# Editing a minibinder against a Microlunatus XRE family regulator

The binder covers a largely nonpolar surface formed by the target's N-terminal strand and the helices and loops beside it. The target is an XRE family transcriptional regulator from Microlunatus, possibly just one domain of it, and the binder is an 82-residue miniprotein.

Target sequence: MVLVLIPNFAERAQVAIDFSGLNGPQLRTAMAAAGCELSKNHCYKLIRGEILDPRFSTVAAVIVATGVPSSWFFDPDIGGAATPTSLARYIQREEASTGLAHPHGARSQREHGNDEAG

Starting binder sequence: QEFELEITKEEIIEFFKSIMKDFNSDEYDKTIKKISSIGDDDIEEIMELMLEAMKNIDPDLYEEYKDLLEAFIEENRRLKQQ

Backbone model:
Amino acid sequence: MVLVLIPNFAERAQVAIDFSGLNGPQLRTAMAAAGCELSKNHCYKLIRGEILDPRFSTVAAVIVATGVPSSWFFDPDIGGAATPTSLARYIQREEASTGLAHPHGARSQREHGNDEAG
Amino acid sequence: QEFELEITKEEIIEFFKSIMKDFNSDEYDKTIKKISSIGDDDIEEIMELMLEAMKNIDPDLYEEYKDLLEAFIEENRRLKQQ
């Protein structure tokens, strides 16, 4: 048995879901593909931040389905201040640090805000 | 407040089976058998075996889950240091 600490899971999950833009049915589908089949009611509880004690599969699937950096989800340094701003800053730091874009950017080789095509 | 997530070997195996359910390979079967033989207290080794199997079977899936499983491993290590 292994313990993992998840600071303010409900709040982090809610922020991650909002970042993803997924609605209830889309989230449920994406999480099922990521190994977590939730009932419709349980999925809406997750969206509303009402799941305080998730199972491992729920934690794993919400991170994968929303596409947020896993390291942000576990970072104790943001404490209980899991906000959309903190997530956005974290994504920017991760991209600068690794030199890799998000899956969308890496696939297309496009850089945000520098395309000039626009 | 912090939430302490307890992760069992059975939960990890069920998770791996769920995300790999569309695969039918000898490496998948070998991985399940290998994980089943590992003690319940070595989740880090189990997750590493899953990562290696995913990398060999479906590299795109590996890239989706790599950061996640590594984060779980790192967080577990951090807690052991406390």

Every structure and outcome here is computed, and none rests on a binding measurement.

At the start, the binder's strand pairs with the target's strand through backbone hydrogen bonds. The binder's first and third helices reach target F56, and its fourth lies across target A60, I63, V64 and F74. Each candidate makes two edits to the running best, initially the starting design, and is compared with it.

## L5D and I43K

What happens when L5D puts a charge on the binder's strand and I43K puts another on its third helix? The candidate scores far below the starting design, and no reliable pose emerges. Binder L5 normally rests against target I6, R55, F56 and V59, while binder I43 meets target V2. Charges are costly to bury among nonpolar groups, so either edit could be responsible.

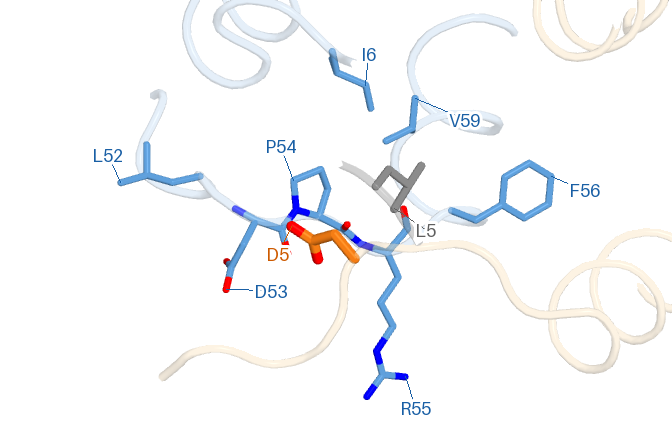
L5D laid onto the earlier pose near target I6, R55, F56 and V59, with the old side chain gray, the new one orange and target residues blue. Throughout, dashed lines are the polar contacts of just the one model drawn; a bond that most other predictions lack is treated as absent in the text.

## I43V and L68N

How does the binder fare with I43V in the third helix and L68N in the fourth? Predicted binding is greatly reduced, and its placement becomes uncertain. Valine trims the side chain facing target V2. Asparagine brings a polar amide to where leucine covers target A60 and I63, which seems the harsher change, though the pair cannot establish that.

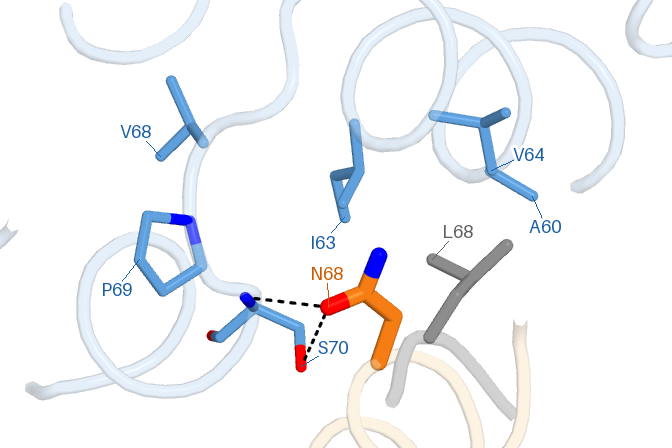
L68N beside target A60, I63, V64 and S70.

## F3Y and S18K

What comes of F3Y on the strand and S18K in the first helix? The candidate is predicted to bind better. Tyrosine keeps the ring contacts with target D53 and P54 and the backbone pairing with target I6, and adds a hydrogen bond to the backbone of target P54. The longer lysine settles against target G35, which serine only grazes. Either gain may matter, and both edits enter the running best.

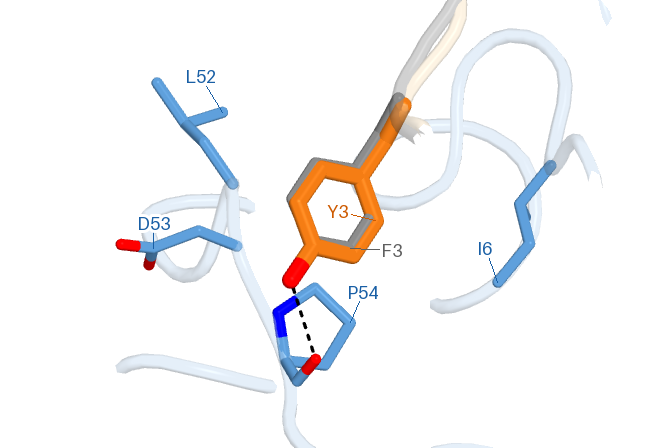
F3Y beside target I6, D53 and P54.

## K18R and F72E

Where do K18R in the first helix and F72E in the fourth lead? They score far below the running best, with no dependable pose. Arginine keeps the positive charge near target G35. Glutamate, however, replaces a ring nestled among target V4, F56, A60 and F74, and a charge in that oily pocket is the likelier cause.

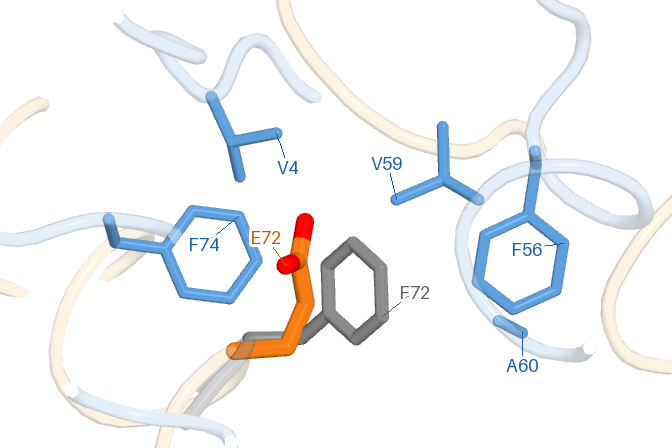
F72E laid onto the earlier pose among target V4, F56, A60 and F74.

## I7D and D67H

What follows from I7D on the strand and D67H in the fourth helix? Predicted binding is reduced. The pose shifts, and binder D7 forms a salt bridge with target R55 and hydrogen bonds to target F56 and S57. Meanwhile, the backbone pairing with target V2, I6 and N8 disappears. Position 67 only brushes target S70 in either form. The new polar contacts apparently do not repay the disrupted strand.

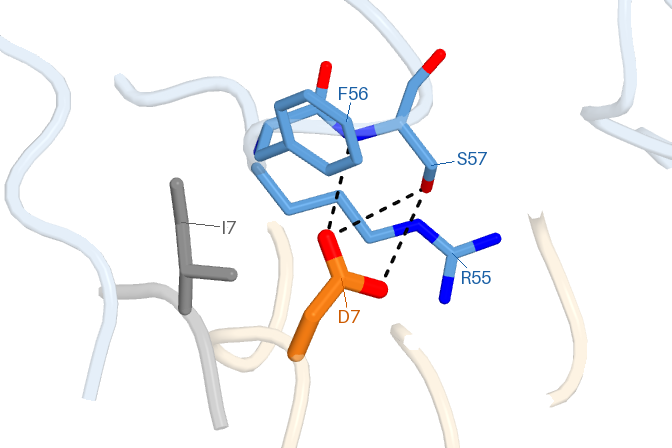
I7D beside target R55, F56 and S57, with the old binder laid onto the new pose.

## I7W and K18H

What about I7W on the strand, with K18H in the first helix? This candidate is predicted to bind worse. Tryptophan keeps isoleucine's contacts, reaches target R55 and V59, and hydrogen-bonds to the backbone of target P54. But binder L5 loses its hold on target R55, F56 and V59, suggesting that the large ring crowds out its neighbour. Histidine still meets target G35, though its share in the outcome is unknown.

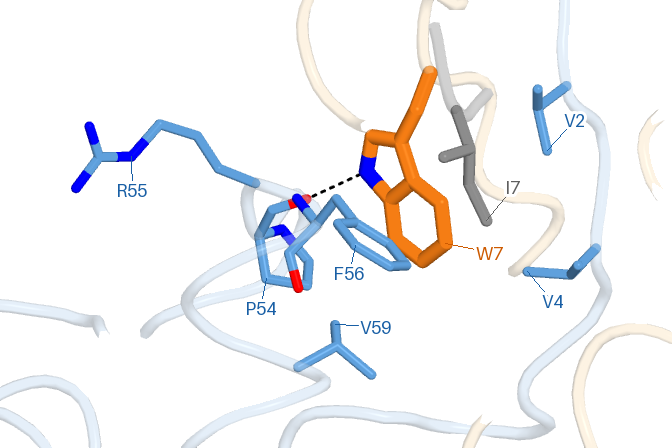
I7W among target V4, P54, R55, F56 and V59.

## F15V and L79A

How do two smaller side chains, F15V in the first helix and L79A in the fourth, affect the design? Predicted binding is about unchanged. Valine stays on target F56 and trades target A60 for S57, while alanine gives up target V4 and L5. Hydrogen bonds to target M1 and L3 also vanish. The contacts do not explain why these losses cost so little. Neither edit is kept.

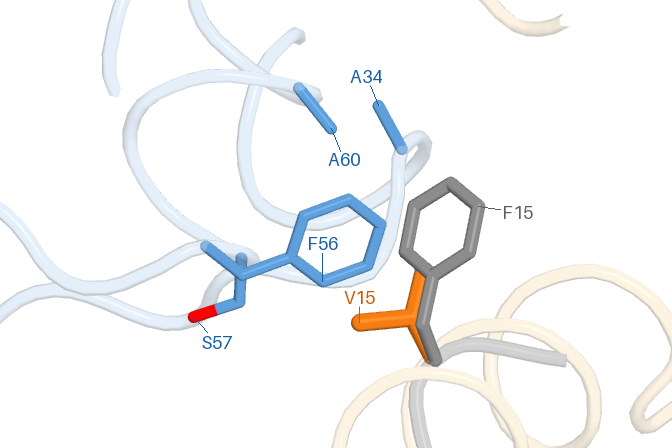
F15V near target F56, S57 and A60.

## Q1S and A71G

What is the effect of Q1S at the binder's tip and A71G in the fourth helix? Predicted binding is improved. Serine keeps the backbone hydrogen bond with target N8, and glycine has only slight contact with target S70 and F74. Binder D67 takes over from L68 in hydrogen-bonding to target S70, and binder Y65 reaches target A34. Removing a methyl group may let the helix settle differently, though neither edit is tested alone. Both carry forward.

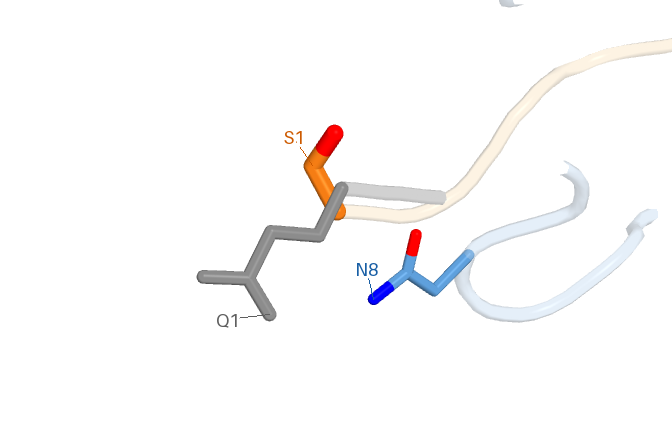
Q1S beside target N8.

## D40T and D67F

What if D40T alters a binder loop while D67F alters the fourth helix? The result scores below the running best. Threonine loses the backbone hydrogen bond with target M1. Phenylalanine keeps a bond from its own backbone to target S70 but cannot make aspartate's side-chain bonds to that residue. Either polar loss could contribute.

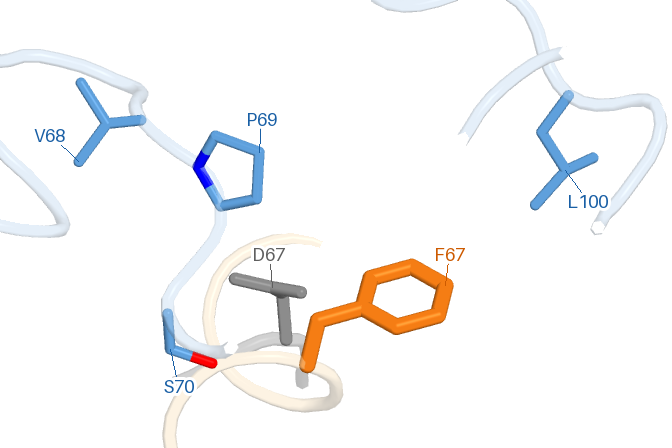
D67F near target V68, P69 and S70.

## E6P and F15W

How does the design respond to E6P on the strand and F15W in the first helix? It is predicted to bind better. Tryptophan keeps target F56 and A60, adds target S57, and hydrogen-bonds to the backbone of target A34, which phenylalanine's ring cannot do. Proline only skims target M1 and F56, and binder D40 loses its bond to target M1. The indole offers the clearer explanation, but proline may also help by restricting the backbone. Both edits join the running best.

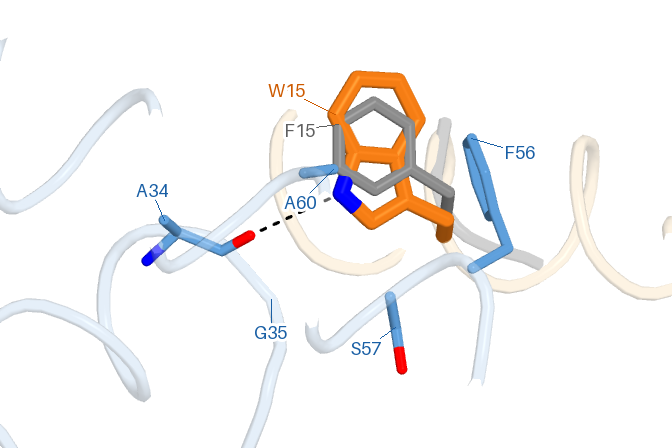
F15W among target A34, F56, S57 and A60.

## W15V and Y65N

What results from W15V in the first helix and Y65N in the fourth? Predicted binding is sharply reduced, and no trustworthy pose remains. Valine gives up the indole's breadth and its bond to target A34, while asparagine removes a ring from target V64. Valine at 15 is tolerated in the earlier F15V candidate, so the cause may be Y65N, the combination, or a greater reliance on position 15 in this design.

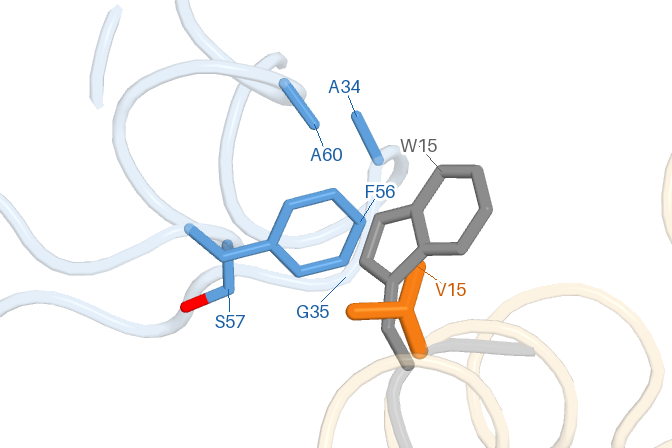
W15V laid onto the earlier pose near target A34, F56, S57 and A60.

## L5I and E75I

What do L5I on the strand and E75I in the fourth helix bring? The candidate scores below the running best. Binder I5 gains target P54 but loses side-chain contact with target V4 and F56 and backbone pairing with target L3. Binder Y3 also loses its bond to target P54. Position 75 keeps the same partners, target V4 and F74, so isoleucine's branching close to the backbone at position 5 is the more visible suspect.

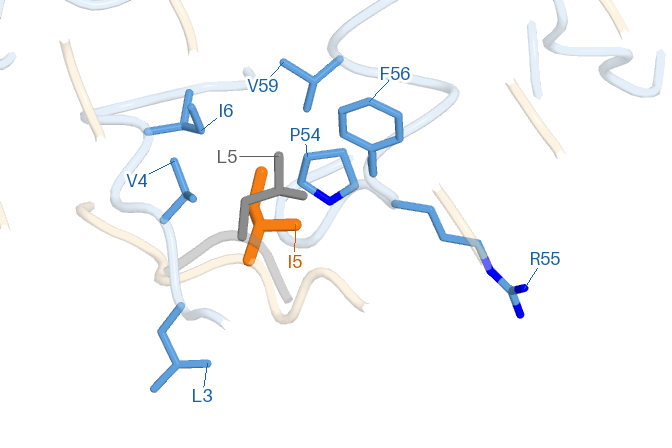
L5I among target V4, I6, P54, F56 and V59.

## S1A and I7K

How do S1A at the tip and I7K on the strand turn out? The candidate is predicted to bind far worse and has no convincing placement. Binder S1 holds target N8 through its backbone, which alanine could also do. Binder I7 now lies against target M1, L3 and F56, a nonpolar setting that probably suits lysine's charge poorly.

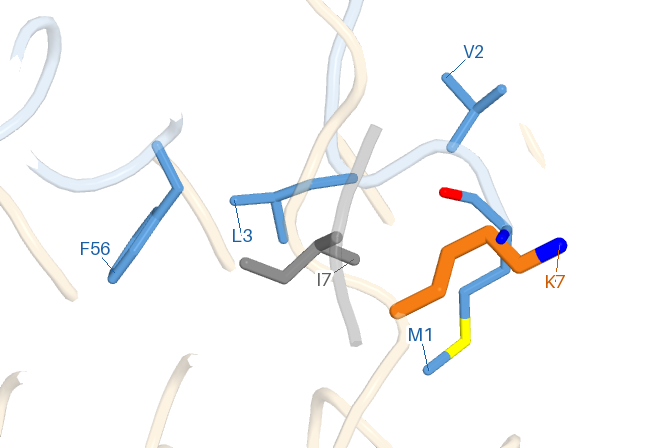
I7K laid onto the earlier pose near target M1, L3 and F56.

## Y3F and Y65H

What happens with Y3F on the strand and Y65H in the fourth helix? Predicted binding stays about level. Phenylalanine retains target D53 and P54 but lacks tyrosine's hydrogen bond, and histidine makes only glancing contact with target V64. Binder W15 also loses its bond to target A34. These hydrogen bonds therefore seem individually dispensable. The running best stays as it is.

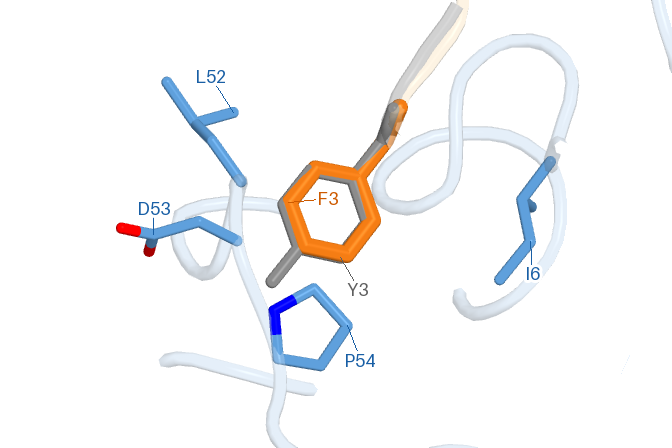
Y3F beside target I6, D53 and P54.

## E4M and D60K

What follows when E4M removes a charge from the strand and D60K reverses one in the fourth helix? The candidate scores about the same as the running best. Methionine stays against target L5 and swaps target V2 for L3. Binder position 60 has no lasting target contact with either charge. Both sites appear permissive to these edits, which are not kept.

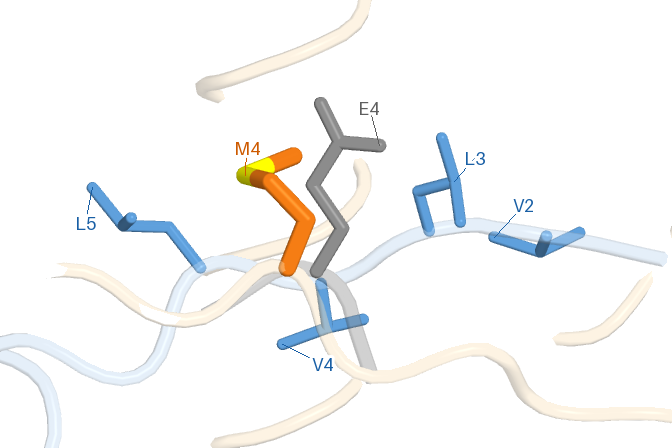
E4M beside target V2, L3 and L5.

## S1T and L68S

Where do S1T at the tip and L68S in the fourth helix leave the design? It scores far below the running best, without a reliable pose. Threonine could still offer its backbone to target N8, but serine is too small and polar to replace leucine across target A60, I63 and V64. Together with L68N, this suggests a need for nonpolar bulk at position 68.

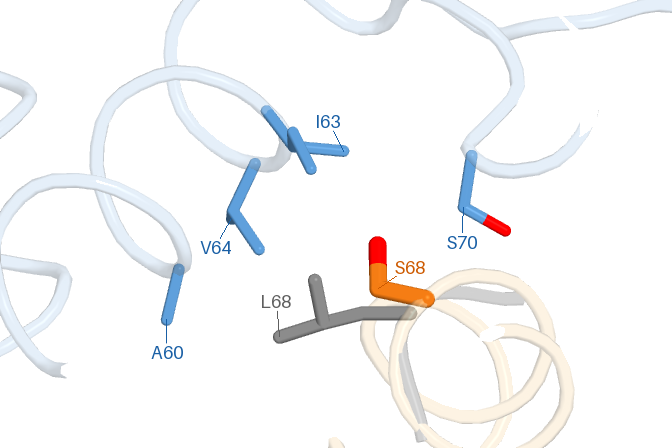
L68S laid onto the earlier pose near target A60, I63 and V64.

## E4D and F72G

What is the result of E4D on the strand and F72G in the fourth helix? Predicted binding is greatly reduced. Glycine leaves target L3, F56 and A60 and scarcely reaches target V4 and F74. The pose shifts: binder D4 meets target L5 and P7, while binder S1 and Y3 lose their backbone pairing with target N8 and I6. As with F72E, losing the ring probably removes a central anchor, though E4D may contribute.

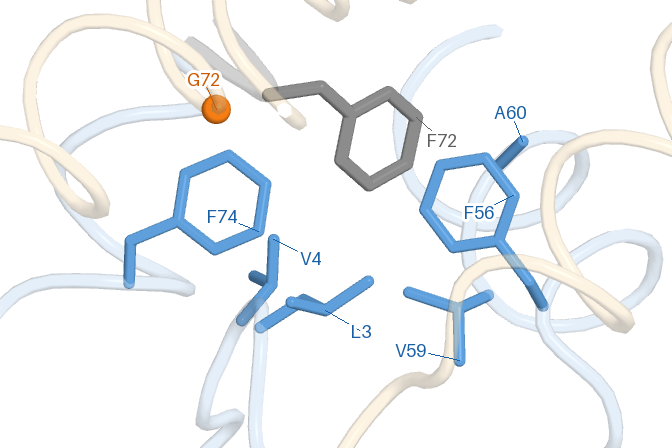
F72G among target L3, V4, F56, A60 and F74.

## What the predictions favor

The overall best carries Q1S, F3Y, E6P, F15W, S18K and A71G. It scores far above the starting design, and its interface is predicted with confidence.

Final binder sequence: SEYELPITKEEIIEWFKKIMKDFNSDEYDKTIKKISSIGDDDIEEIMELMLEAMKNIDPDLYEEYKDLLEGFIEENRRLKQQ

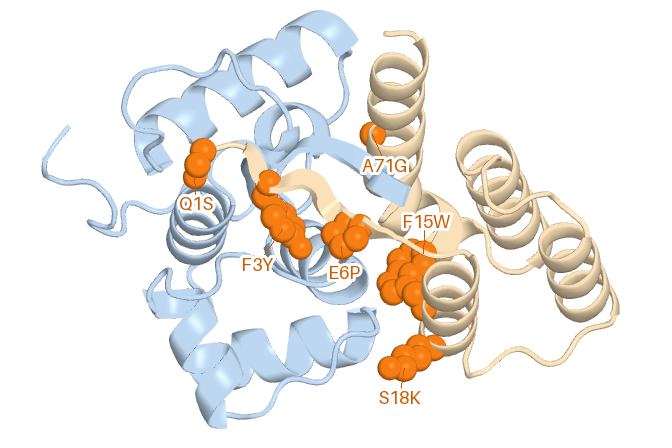
The final complex, with the target pale blue, the binder pale orange and side chains that differ from the start as orange spheres.

Because edits come in pairs, the role of each position remains an inference. The predictions favor a binder strand that pairs with the target's backbone between M1 and N8, alongside nonpolar side chains surrounding target F56. On that strand, they favor an aromatic ring at position 3 against target D53 and P54, leucine at 5 and isoleucine at 7.

In the binder's helices, they favor phenylalanine at 72 among target L3, V4, F56, A60 and F74, and leucine at 68 over target A60, I63 and V64. Tryptophan at 15, lysine at 18 and glycine at 71 each arrive in an improved candidate. Aspartate at 67 suits target S70, and binder I43 and M47 supply nonpolar contact with the target's strand. Binder position 65 tolerates histidine in place of tyrosine, and positions 4 and 60 also have some freedom.

The predictions argue against charges at binder positions 5, 7 and 72, and possibly 43, and against small or polar replacements at 68 and 72. They also disfavor extra bulk at 7 that displaces binder L5, and new contacts gained at the expense of strand pairing.